Biochemist: The target is a TPR_REGION domain-containing protein from Ecdysozoa.

Target sequence: MEERHGRRTKSVDALKKCEHNADVLLAVAKLFWTERKIRKAREWFQRTVKIDPDFGDAWAFFYKFELLHGSQEEQDLVKKKCLQAEPRHGELWQQVSKDVENWRKRTDEILIELAEKLEIPR

Starting binder sequence: NSSAKAEKRKRIRRLLKQLLELMDKYREAIEAAKNGDEDAAEEIEELKREMINLIKMLFEIISDGDDDEDDDEMEDEFEEFIIMIFGPQ

Predicted complex (target, then binder):
């Protein structure tokens, strides 16, 4: 029973990861950011987190982006919406959220730590 | 310059065709995952990486050059294409 459930769960998880292609949308946002097209980069970051609010890496890049280019209001809004979404997925997000040193860190603490570590896209 | 723009459009069309071919393989890999293929998840992730690489190449070609109105139109078409393929259905 555990094995049958585990296999079915893996297949469903794979399909969920691919359903909206949020990784691709995030890559597009970063491309516009690299070209210094701030308005378009913001639109693509917004689209990415709207389509997949569970994608922590997208929230972290978006927050870093607004820390560098956005007003205080835009920075606060991204942070607030990330806290409401409580993302759980993303390789970079999980490296921070599942690190023993980060035990019991809240979503905002994870977001701030990850955004600080991220590098601007090249 | 007119010849350079014609060559640029030809390269873009070739990459768009390749991207559509990868999307066909991606849909097949999704179907395989639905049918219980245990290797499908890894193939799906590899195909995503390949599509992202093609998208980067497309963007570099579109962004290479002056900011004239033709480049802005190509950029808008690029965005619409990405939304059509990867956006919400």
């Amino acid at each position: 029973m555990e094995e049958r459930h585990g296999r079915r769960t893996k297949s469903v998880d794979a399909l969920k990861k691919c359903e909206h292609n949020a990784d691709v949308l995030l890559a597009v946002a970063k491309l516009f950011w690299t070209e210094r097209k701030i308005r378009k980069a913001r639109e693509w970051f917004q689209r990415t987190v709207k389509i997949d609010p569970d994608f922590g890496d997208a929230w972290a890049f978006f927050y870093k982006f607004e820390l560098l280019h956005g007003s205080q209001e835009e920075q606060d809004l991204v942070k607030k919406k990330c806290l409401q979404a409580e993302p759980r997925h993303g390789e970079l997000w999980q490296q921070v959220s599942k690190d023993v040193e980060n035990w019991r860190k809240r979503t905002d603490e994870i977001l701030i730590e990850l955004a600080e570590k991220l590098e601007i896209p090249r | 310059n007119s010849s350079a723009k014609a060559e640029k459009r030809k390269r873009i069309r070739r990459l768009l065709k390749q991207l559509l071919e990868l999307m066909d393989k991606y849909r097949e890999a999704i179907e395989a995952a639905k049918n219980g293929d245990e290797d499908a998840a890894e193939e799906i992730e590899e195909l995503k990486r390949e599509m992202i690489n093609l998208i980067k190449m497309l963007f570099e070609i579109i962004s290479d050059g002056d900011d004239d109105e033709d480049d802005d139109e190509m950029e808008d078409e690029f965005e619409e294409f990405i939304i059509m393929i990867f956006g919400p259905q």

Structural biologist: Every structure and every verdict on binding here comes from computation rather than experiment.

Biochemist: Is Ala41Leu, in the binder's second helix, favourable or unfavourable for binding?

Structural biologist: Favourable, by prediction. Alanine only grazes target Ala14, whereas leucine packs against it, probably filling space the methyl group leaves empty. Binder Tyr26 loses its packing against target Asn21, but this mutant becomes the baseline.

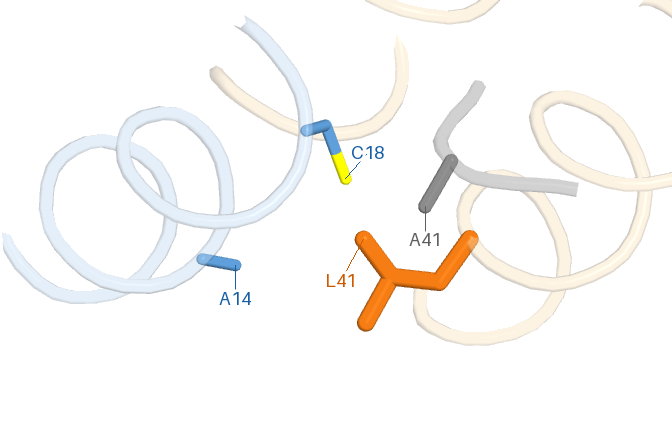
Ala41Leu beside target Ala14 and Cys18, with the old side chain gray, the new one orange and target residues blue. The close-ups each come from a single predicted structure, whose polar contacts are dashed; the text follows the consensus of the predictions, so the two can differ.

Biochemist: Weaker or stronger with Ile82Gly, in the third helix?

Structural biologist: Predicted to be much weaker. Isoleucine rests against target Trp44, and with glycine no reliable bound arrangement emerges. Glycine removes a hydrophobic contact and tends to destabilise helices; either could contribute.

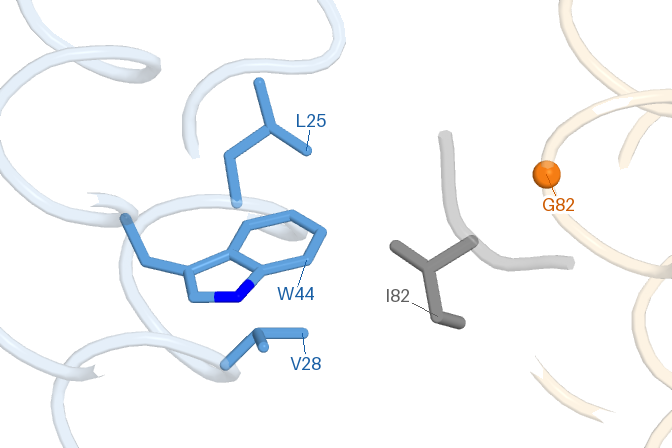
Ile82Gly laid onto the earlier design's pose, near target Leu25, Val28 and Trp44.

Biochemist: Would Asn35Glu, in the first helix, compromise the hold on the target?

Structural biologist: Unlikely; the predicted hold stays about the same. Neither side chain makes a lasting target contact, so the added charge seems to have no partner. The baseline keeps asparagine.

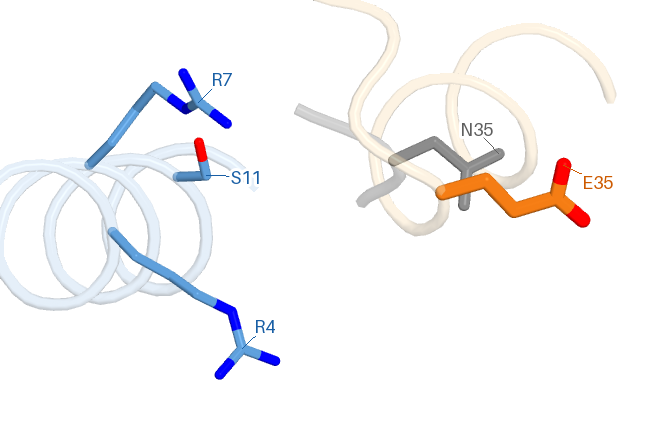
Asn35Glu with target Arg4, Arg7 and Ser11.

Biochemist: Is Glu75Lys, in the third helix, an upgrade over the baseline?

Structural biologist: No, a predicted downgrade. Glutamate packs against target Phe32 and Lys37 and forms salt bridges with Lys37 and Lys40. Lysine pairs with target Glu35 instead, but gives up those contacts and brings positive charge near Lys37, apparently a poor exchange.

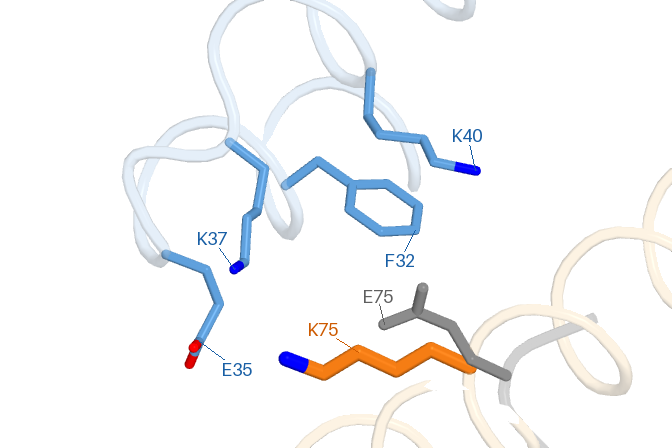
Glu75Lys among target Phe32, Glu35, Lys37 and Lys40.

Biochemist: Can Glu79Gln, one turn along, be regarded as beneficial for engaging the target?

Structural biologist: No, it is computed to be severely detrimental. Glutamine preserves the packing against target Phe32 and Trp44 and the hydrogen bond to Trp44, but loses both the salt bridge and the packing with target Lys40. The two side chains have nearly the same shape, which points to the missing charge.

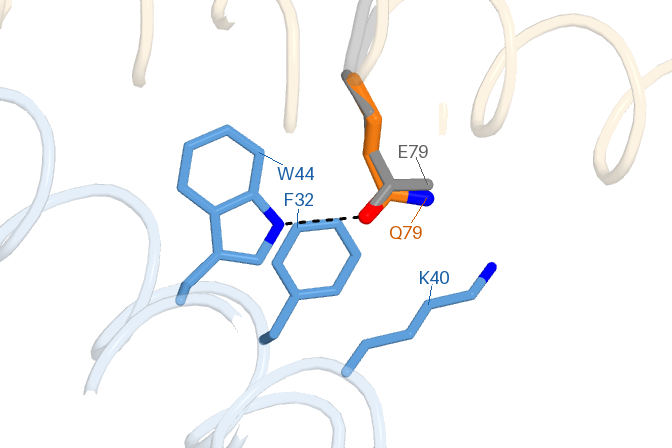
Glu79Gln with target Phe32, Lys40 and Trp44.

Biochemist: Is Ile30Met, in the first helix, favourable or unfavourable?

Structural biologist: Neither; it looks neutral in the prediction. Isoleucine just brushes target Leu15, while the longer methionine lies against Leu15, Cys18 and Glu19. The extra contact brings no clear gain, perhaps because ordering a flexible side chain has a cost. Isoleucine stays.

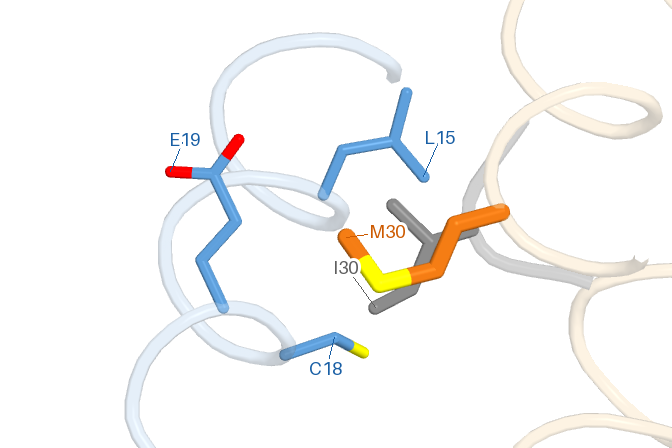
Ile30Met beside target Leu15, Cys18 and Glu19.

Biochemist: Weaker or stronger with Phe86Tyr, in the third helix?

Structural biologist: Weaker, as modelled. Tyrosine keeps phenylalanine's packing against target Asn21 and Val24 and adds Leu25, so the contacts alone don't explain the decline. Possibly the hydroxyl is poorly accommodated beside those nonpolar side chains.

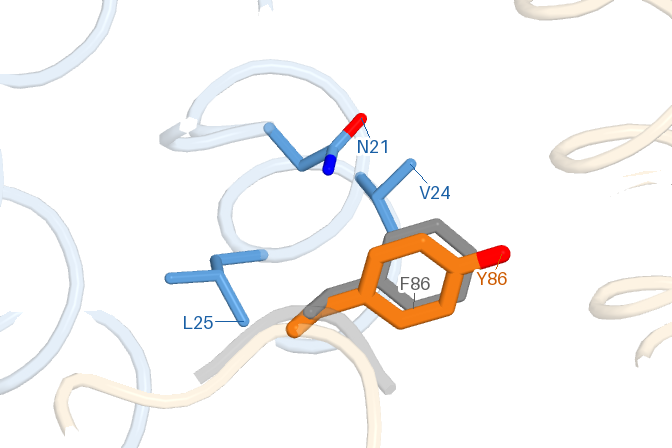
Phe86Tyr with target Asn21, Val24 and Leu25.

Biochemist: Would Asn35Gln, Glu45Leu and Glu79Asp together compromise the hold?

Structural biologist: Yes, they are predicted to loosen it. Position 35 still has no steady partner. In the second helix, Leu45 replaces an acid close to target Asp23 and packs against target Cys18. Asp79 retains its links to target Lys40 and Trp44 but no longer reaches Phe32. With three simultaneous changes, I can't assign the blame.

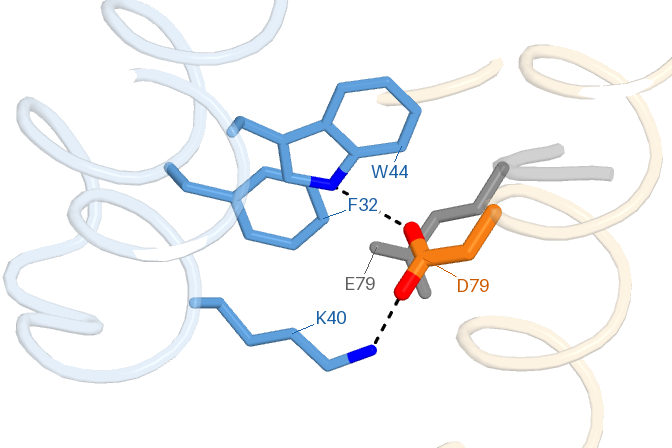
Glu79Asp with target Phe32, Lys40 and Trp44.

Biochemist: Is Glu75Phe an upgrade over the baseline?

Structural biologist: Yes, a predicted upgrade. Phenylalanine gives up the salt bridges to target Lys37 and Lys40 but still packs against Phe32 and Lys37. An aromatic ring plausibly suits the neighbouring ring and lysine's hydrocarbon stem better than an acid does. Binder Ile55 also gains contact with target Val28. The baseline now carries Leu41 and Phe75.

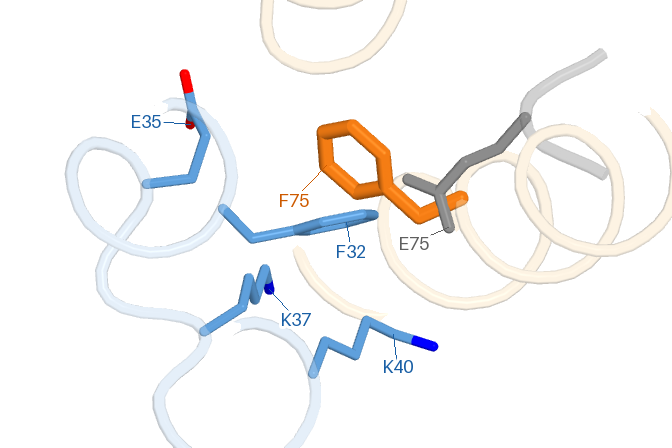
Glu75Phe among target Phe32, Glu35, Lys37 and Lys40.

Biochemist: Can Glu79Tyr be regarded as beneficial?

Structural biologist: No, the prediction is strongly detrimental, with no trustworthy placement of the binder. Glutamate bridges to target Lys40 and hydrogen-bonds to Trp44, despite lying near the like-charged Glu43. Tyrosine cannot form that salt bridge, which fits the glutamine result.

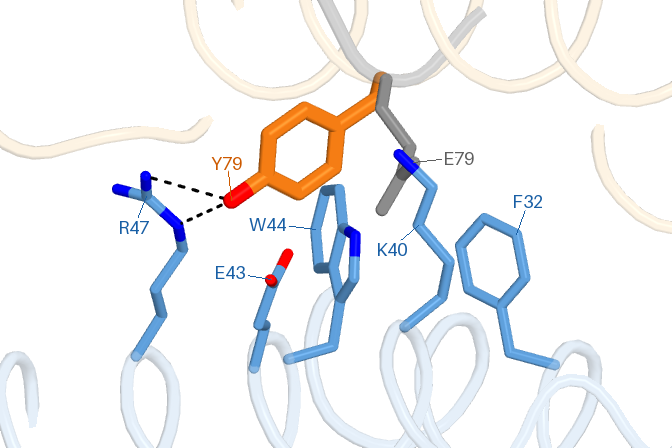
Glu79Tyr with target Phe32, Lys40, Glu43 and Trp44.

Biochemist: Is the combination of Glu38Arg, Phe59Ile and Phe78Tyr favourable or unfavourable?

Structural biologist: Highly unfavourable by prediction, and the bound position becomes uncertain. In the baseline's second helix, Glu38 skims target Arg7, while Phe59 packs against target Leu31, Phe32 and Glu35. Phe78, in the third helix, meets target Val28 and Phe32. Altering both rings may disrupt this hydrophobic patch, and Arg38 might repel Arg7, but the effects can't be separated.

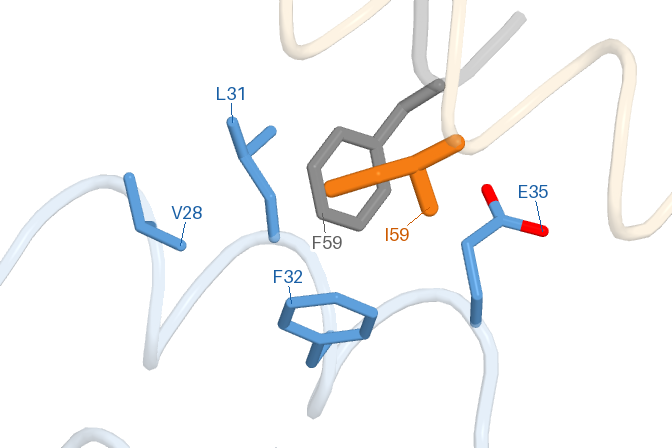
Phe59Ile with target Val28, Leu31, Phe32 and Glu35.

Biochemist: Weaker or stronger with Leu41Val, Ile44Leu and Met51Trp, all in the second helix?

Structural biologist: Weaker, according to the model. Leu41, which in this baseline only skims target Ser11, gives way to a valine against target Ala14. Position 44 packs against target Cys18 either way. Met51 grazes target Val24, and tryptophan, for all its bulk, merely grazes Asn21 and Val24. These contacts reveal no clear culprit.

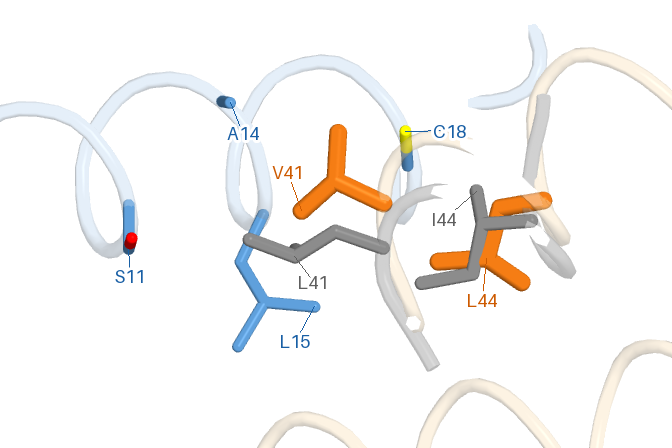
Leu41Val and Ile44Leu near target Ser11, Ala14, Leu15 and Cys18.

Biochemist: Would Glu79Asp alone compromise the hold?

Structural biologist: Unlikely; the computed hold is about the same. The shorter acid loses target Phe32 but keeps the salt bridge to Lys40 and the hydrogen bond to Trp44, suggesting that charge matters more than length. That casts suspicion on Asn35Gln or Glu45Leu in the earlier mutant containing Asp79, although its baseline lacked Phe75. Glutamate stays.

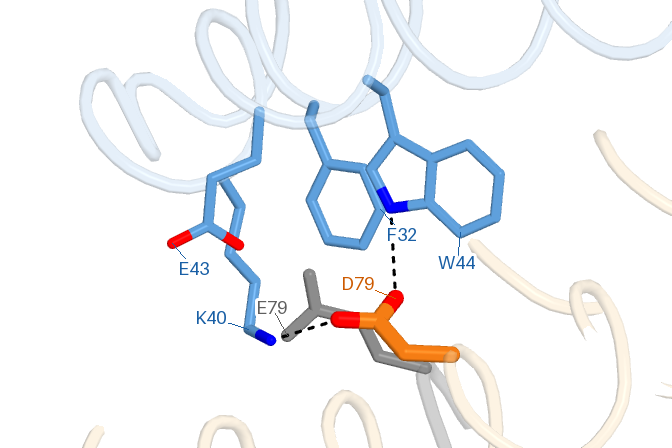
Glu79Asp with target Phe32, Lys40, Glu43 and Trp44.

Biochemist: Is Glu79Val an upgrade?

Structural biologist: No, a steep predicted downgrade, without a dependable model of the complex. Valine's small nonpolar side chain can neither pair with target Lys40 nor accept a hydrogen bond from target Trp44. Again, the acid appears to be what this site needs.

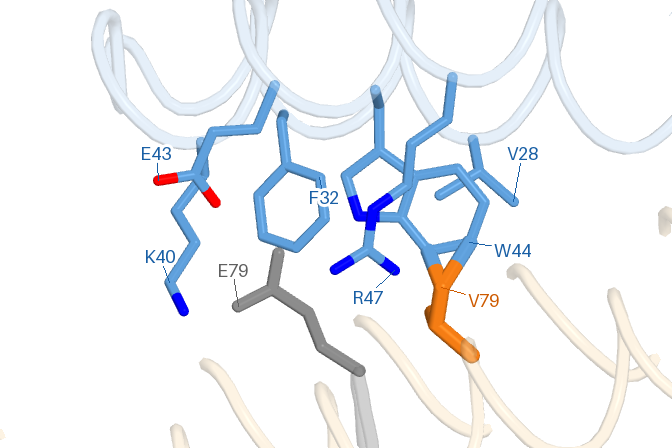
Glu79Val with target Phe32, Lys40, Glu43 and Trp44.

Biochemist: Can Phe86Ile be regarded as beneficial?

Structural biologist: No, it is predicted to be inconsequential. Isoleucine trades packing against target Asn21 and Val24 for packing against Leu25. Taken with the tyrosine result, this suggests that the site prefers a nonpolar side chain but doesn't require a ring. The baseline keeps phenylalanine.

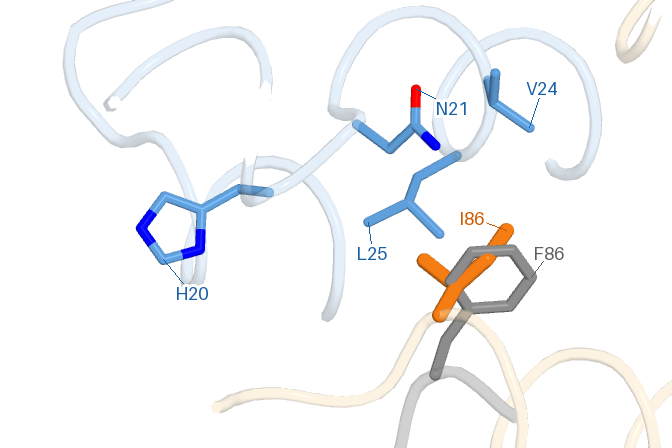
Phe86Ile near target His20, Asn21, Val24 and Leu25.

Biochemist: Is Lys48His, in the second helix, favourable or unfavourable?

Structural biologist: Unfavourable in the prediction. Lysine lies against target Asp23 and forms a salt bridge with it. Histidine, shorter and mostly uncharged, hardly reaches Asp23 or Val24. Binder Lys34 also loses its salt bridge to target Glu19, so weaker charge pairing is the likely explanation.

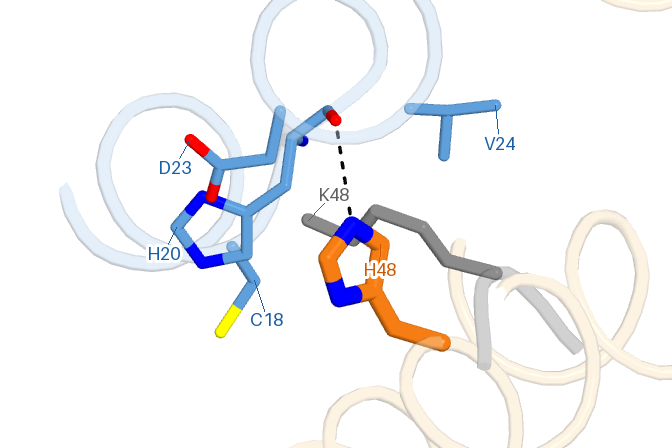
Lys48His near target Cys18, His20, Asp23 and Val24.

Biochemist: Weaker or stronger with Asn35Lys, Ile55Val and Gly87Leu together?

Structural biologist: Predicted to be stronger. Position 35 remains without a steady contact. In the second helix, Val55 exchanges isoleucine's packing against target Val28 for glancing contacts with Val24, Val28 and Leu31. In the loop after the third helix, Leu87 packs against target Leu25 and Ile51, where glycine had no regular partner. Binder Met23, Ile30 and Lys34 also gain contacts with target His20, Cys18 and Lys16, respectively. The new leucine is a tempting explanation, but no mutant isolates it. All three changes enter the baseline.

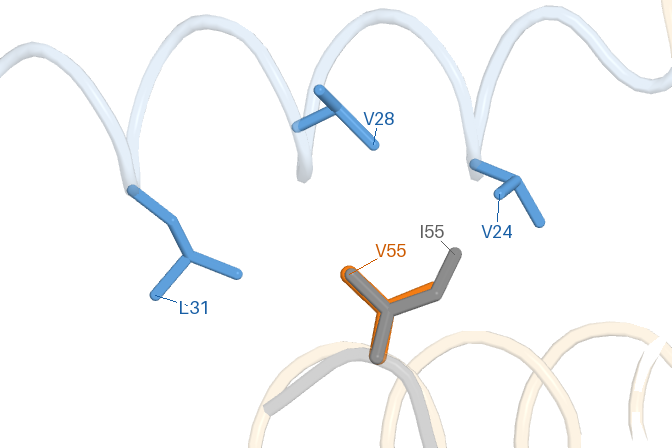
Ile55Val with target Val24, Val28 and Leu31.

Biochemist: Would Ile83Lys, in the third helix, compromise the hold?

Structural biologist: Unlikely; the modelled hold is little changed. Lysine packs against target Trp44 as isoleucine does, presumably through its hydrocarbon stem, and its charge near target Arg47 seems tolerated. With nothing gained, isoleucine stays.

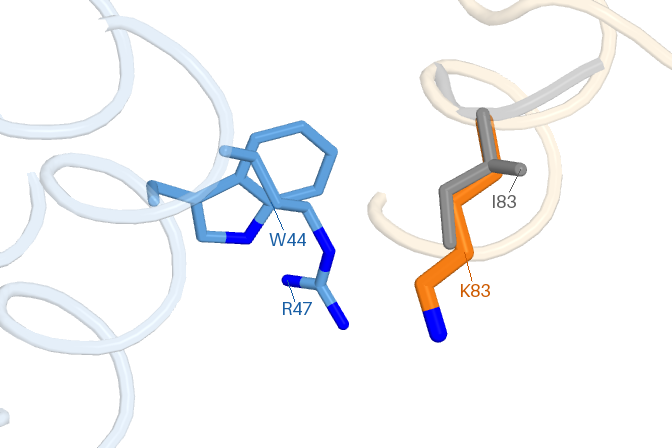
Ile83Lys beside target Trp44 and Arg47.

Biochemist: Are Glu79Tyr, Ile83Met and Leu87Phe together an upgrade?

Structural biologist: No, a large predicted downgrade. Tyr79 packs against target Phe32, Lys40, Glu43 and Trp44 and hydrogen-bonds to Glu43, but the Lys40 salt bridge and Trp44 hydrogen bond disappear. Met83 adds contact with target Arg47, and Phe87 adds Trp44 and Arg47, while binder Met23 loses target His20 and Asn21. Glu79Tyr alone also fares very badly, so I suspect the extra packing cannot make up for the missing acid.

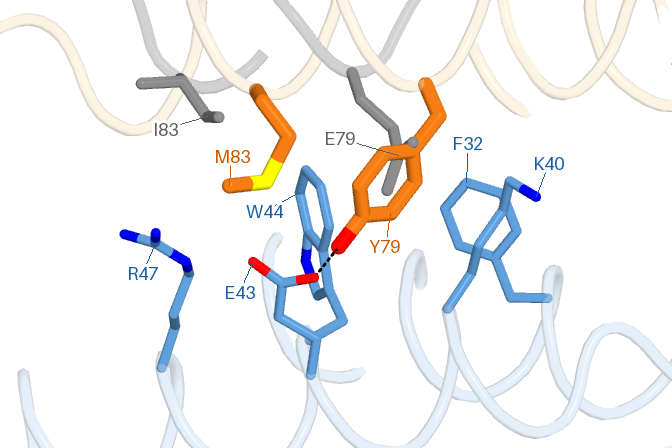
Glu79Tyr and Ile83Met with target Lys40, Glu43, Trp44 and Arg47.

Biochemist: Which design comes out best overall?

Structural biologist: The one carrying Asn35Lys, Ala41Leu, Ile55Val, Glu75Phe and Gly87Leu. It is predicted to bind far better than the starting design, and its interface is modelled with confidence.

Final binder sequence: NSSAKAEKRKRIRRLLKQLLELMDKYREAIEAAKKGDEDALEEIEELKREMINLVKMLFEIISDGDDDEDDDEMFDEFEEFIIMIFLPQ

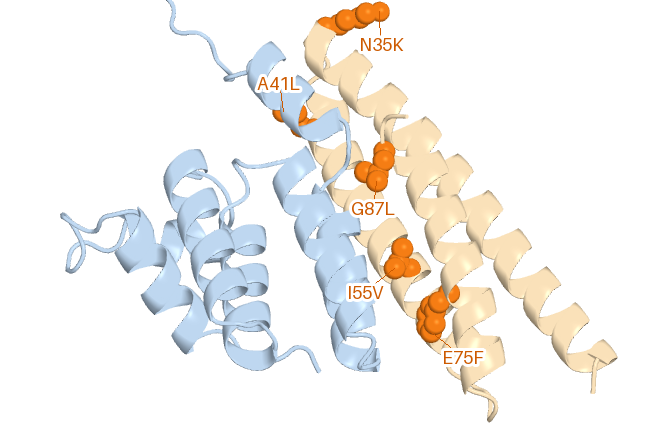
The whole final complex, with the target pale blue, the binder pale orange and side chains that differ from the start as orange spheres.

Biochemist: What does this target want from a binder?

Structural biologist: The predictions favour broad hydrophobic packing with a few well-placed charges. The clearest preference is an acid at binder position 79, glutamate or aspartate, meeting target Lys40 and Trp44. Lysine at 48 suits target Asp23. Around target Phe32, they favour phenylalanine at 75, alongside binder Phe59 and Phe78, though those two are only changed in combination. Binder Ile82 against target Trp44 looks important, leucine beats alanine at 41, and position 86 accepts phenylalanine or isoleucine. Leu87 covers target Leu25 and Ile51, with its individual contribution unresolved. Positions 30, 35 and 83 tolerate the single changes tried.

The predictions argue against an uncharged residue at 79, glycine at 82, lysine at 75, histidine at 48 and tyrosine at 86. They also warn against adding contacts for their own sake, especially at the expense of the salt bridge between binder position 79 and target Lys40.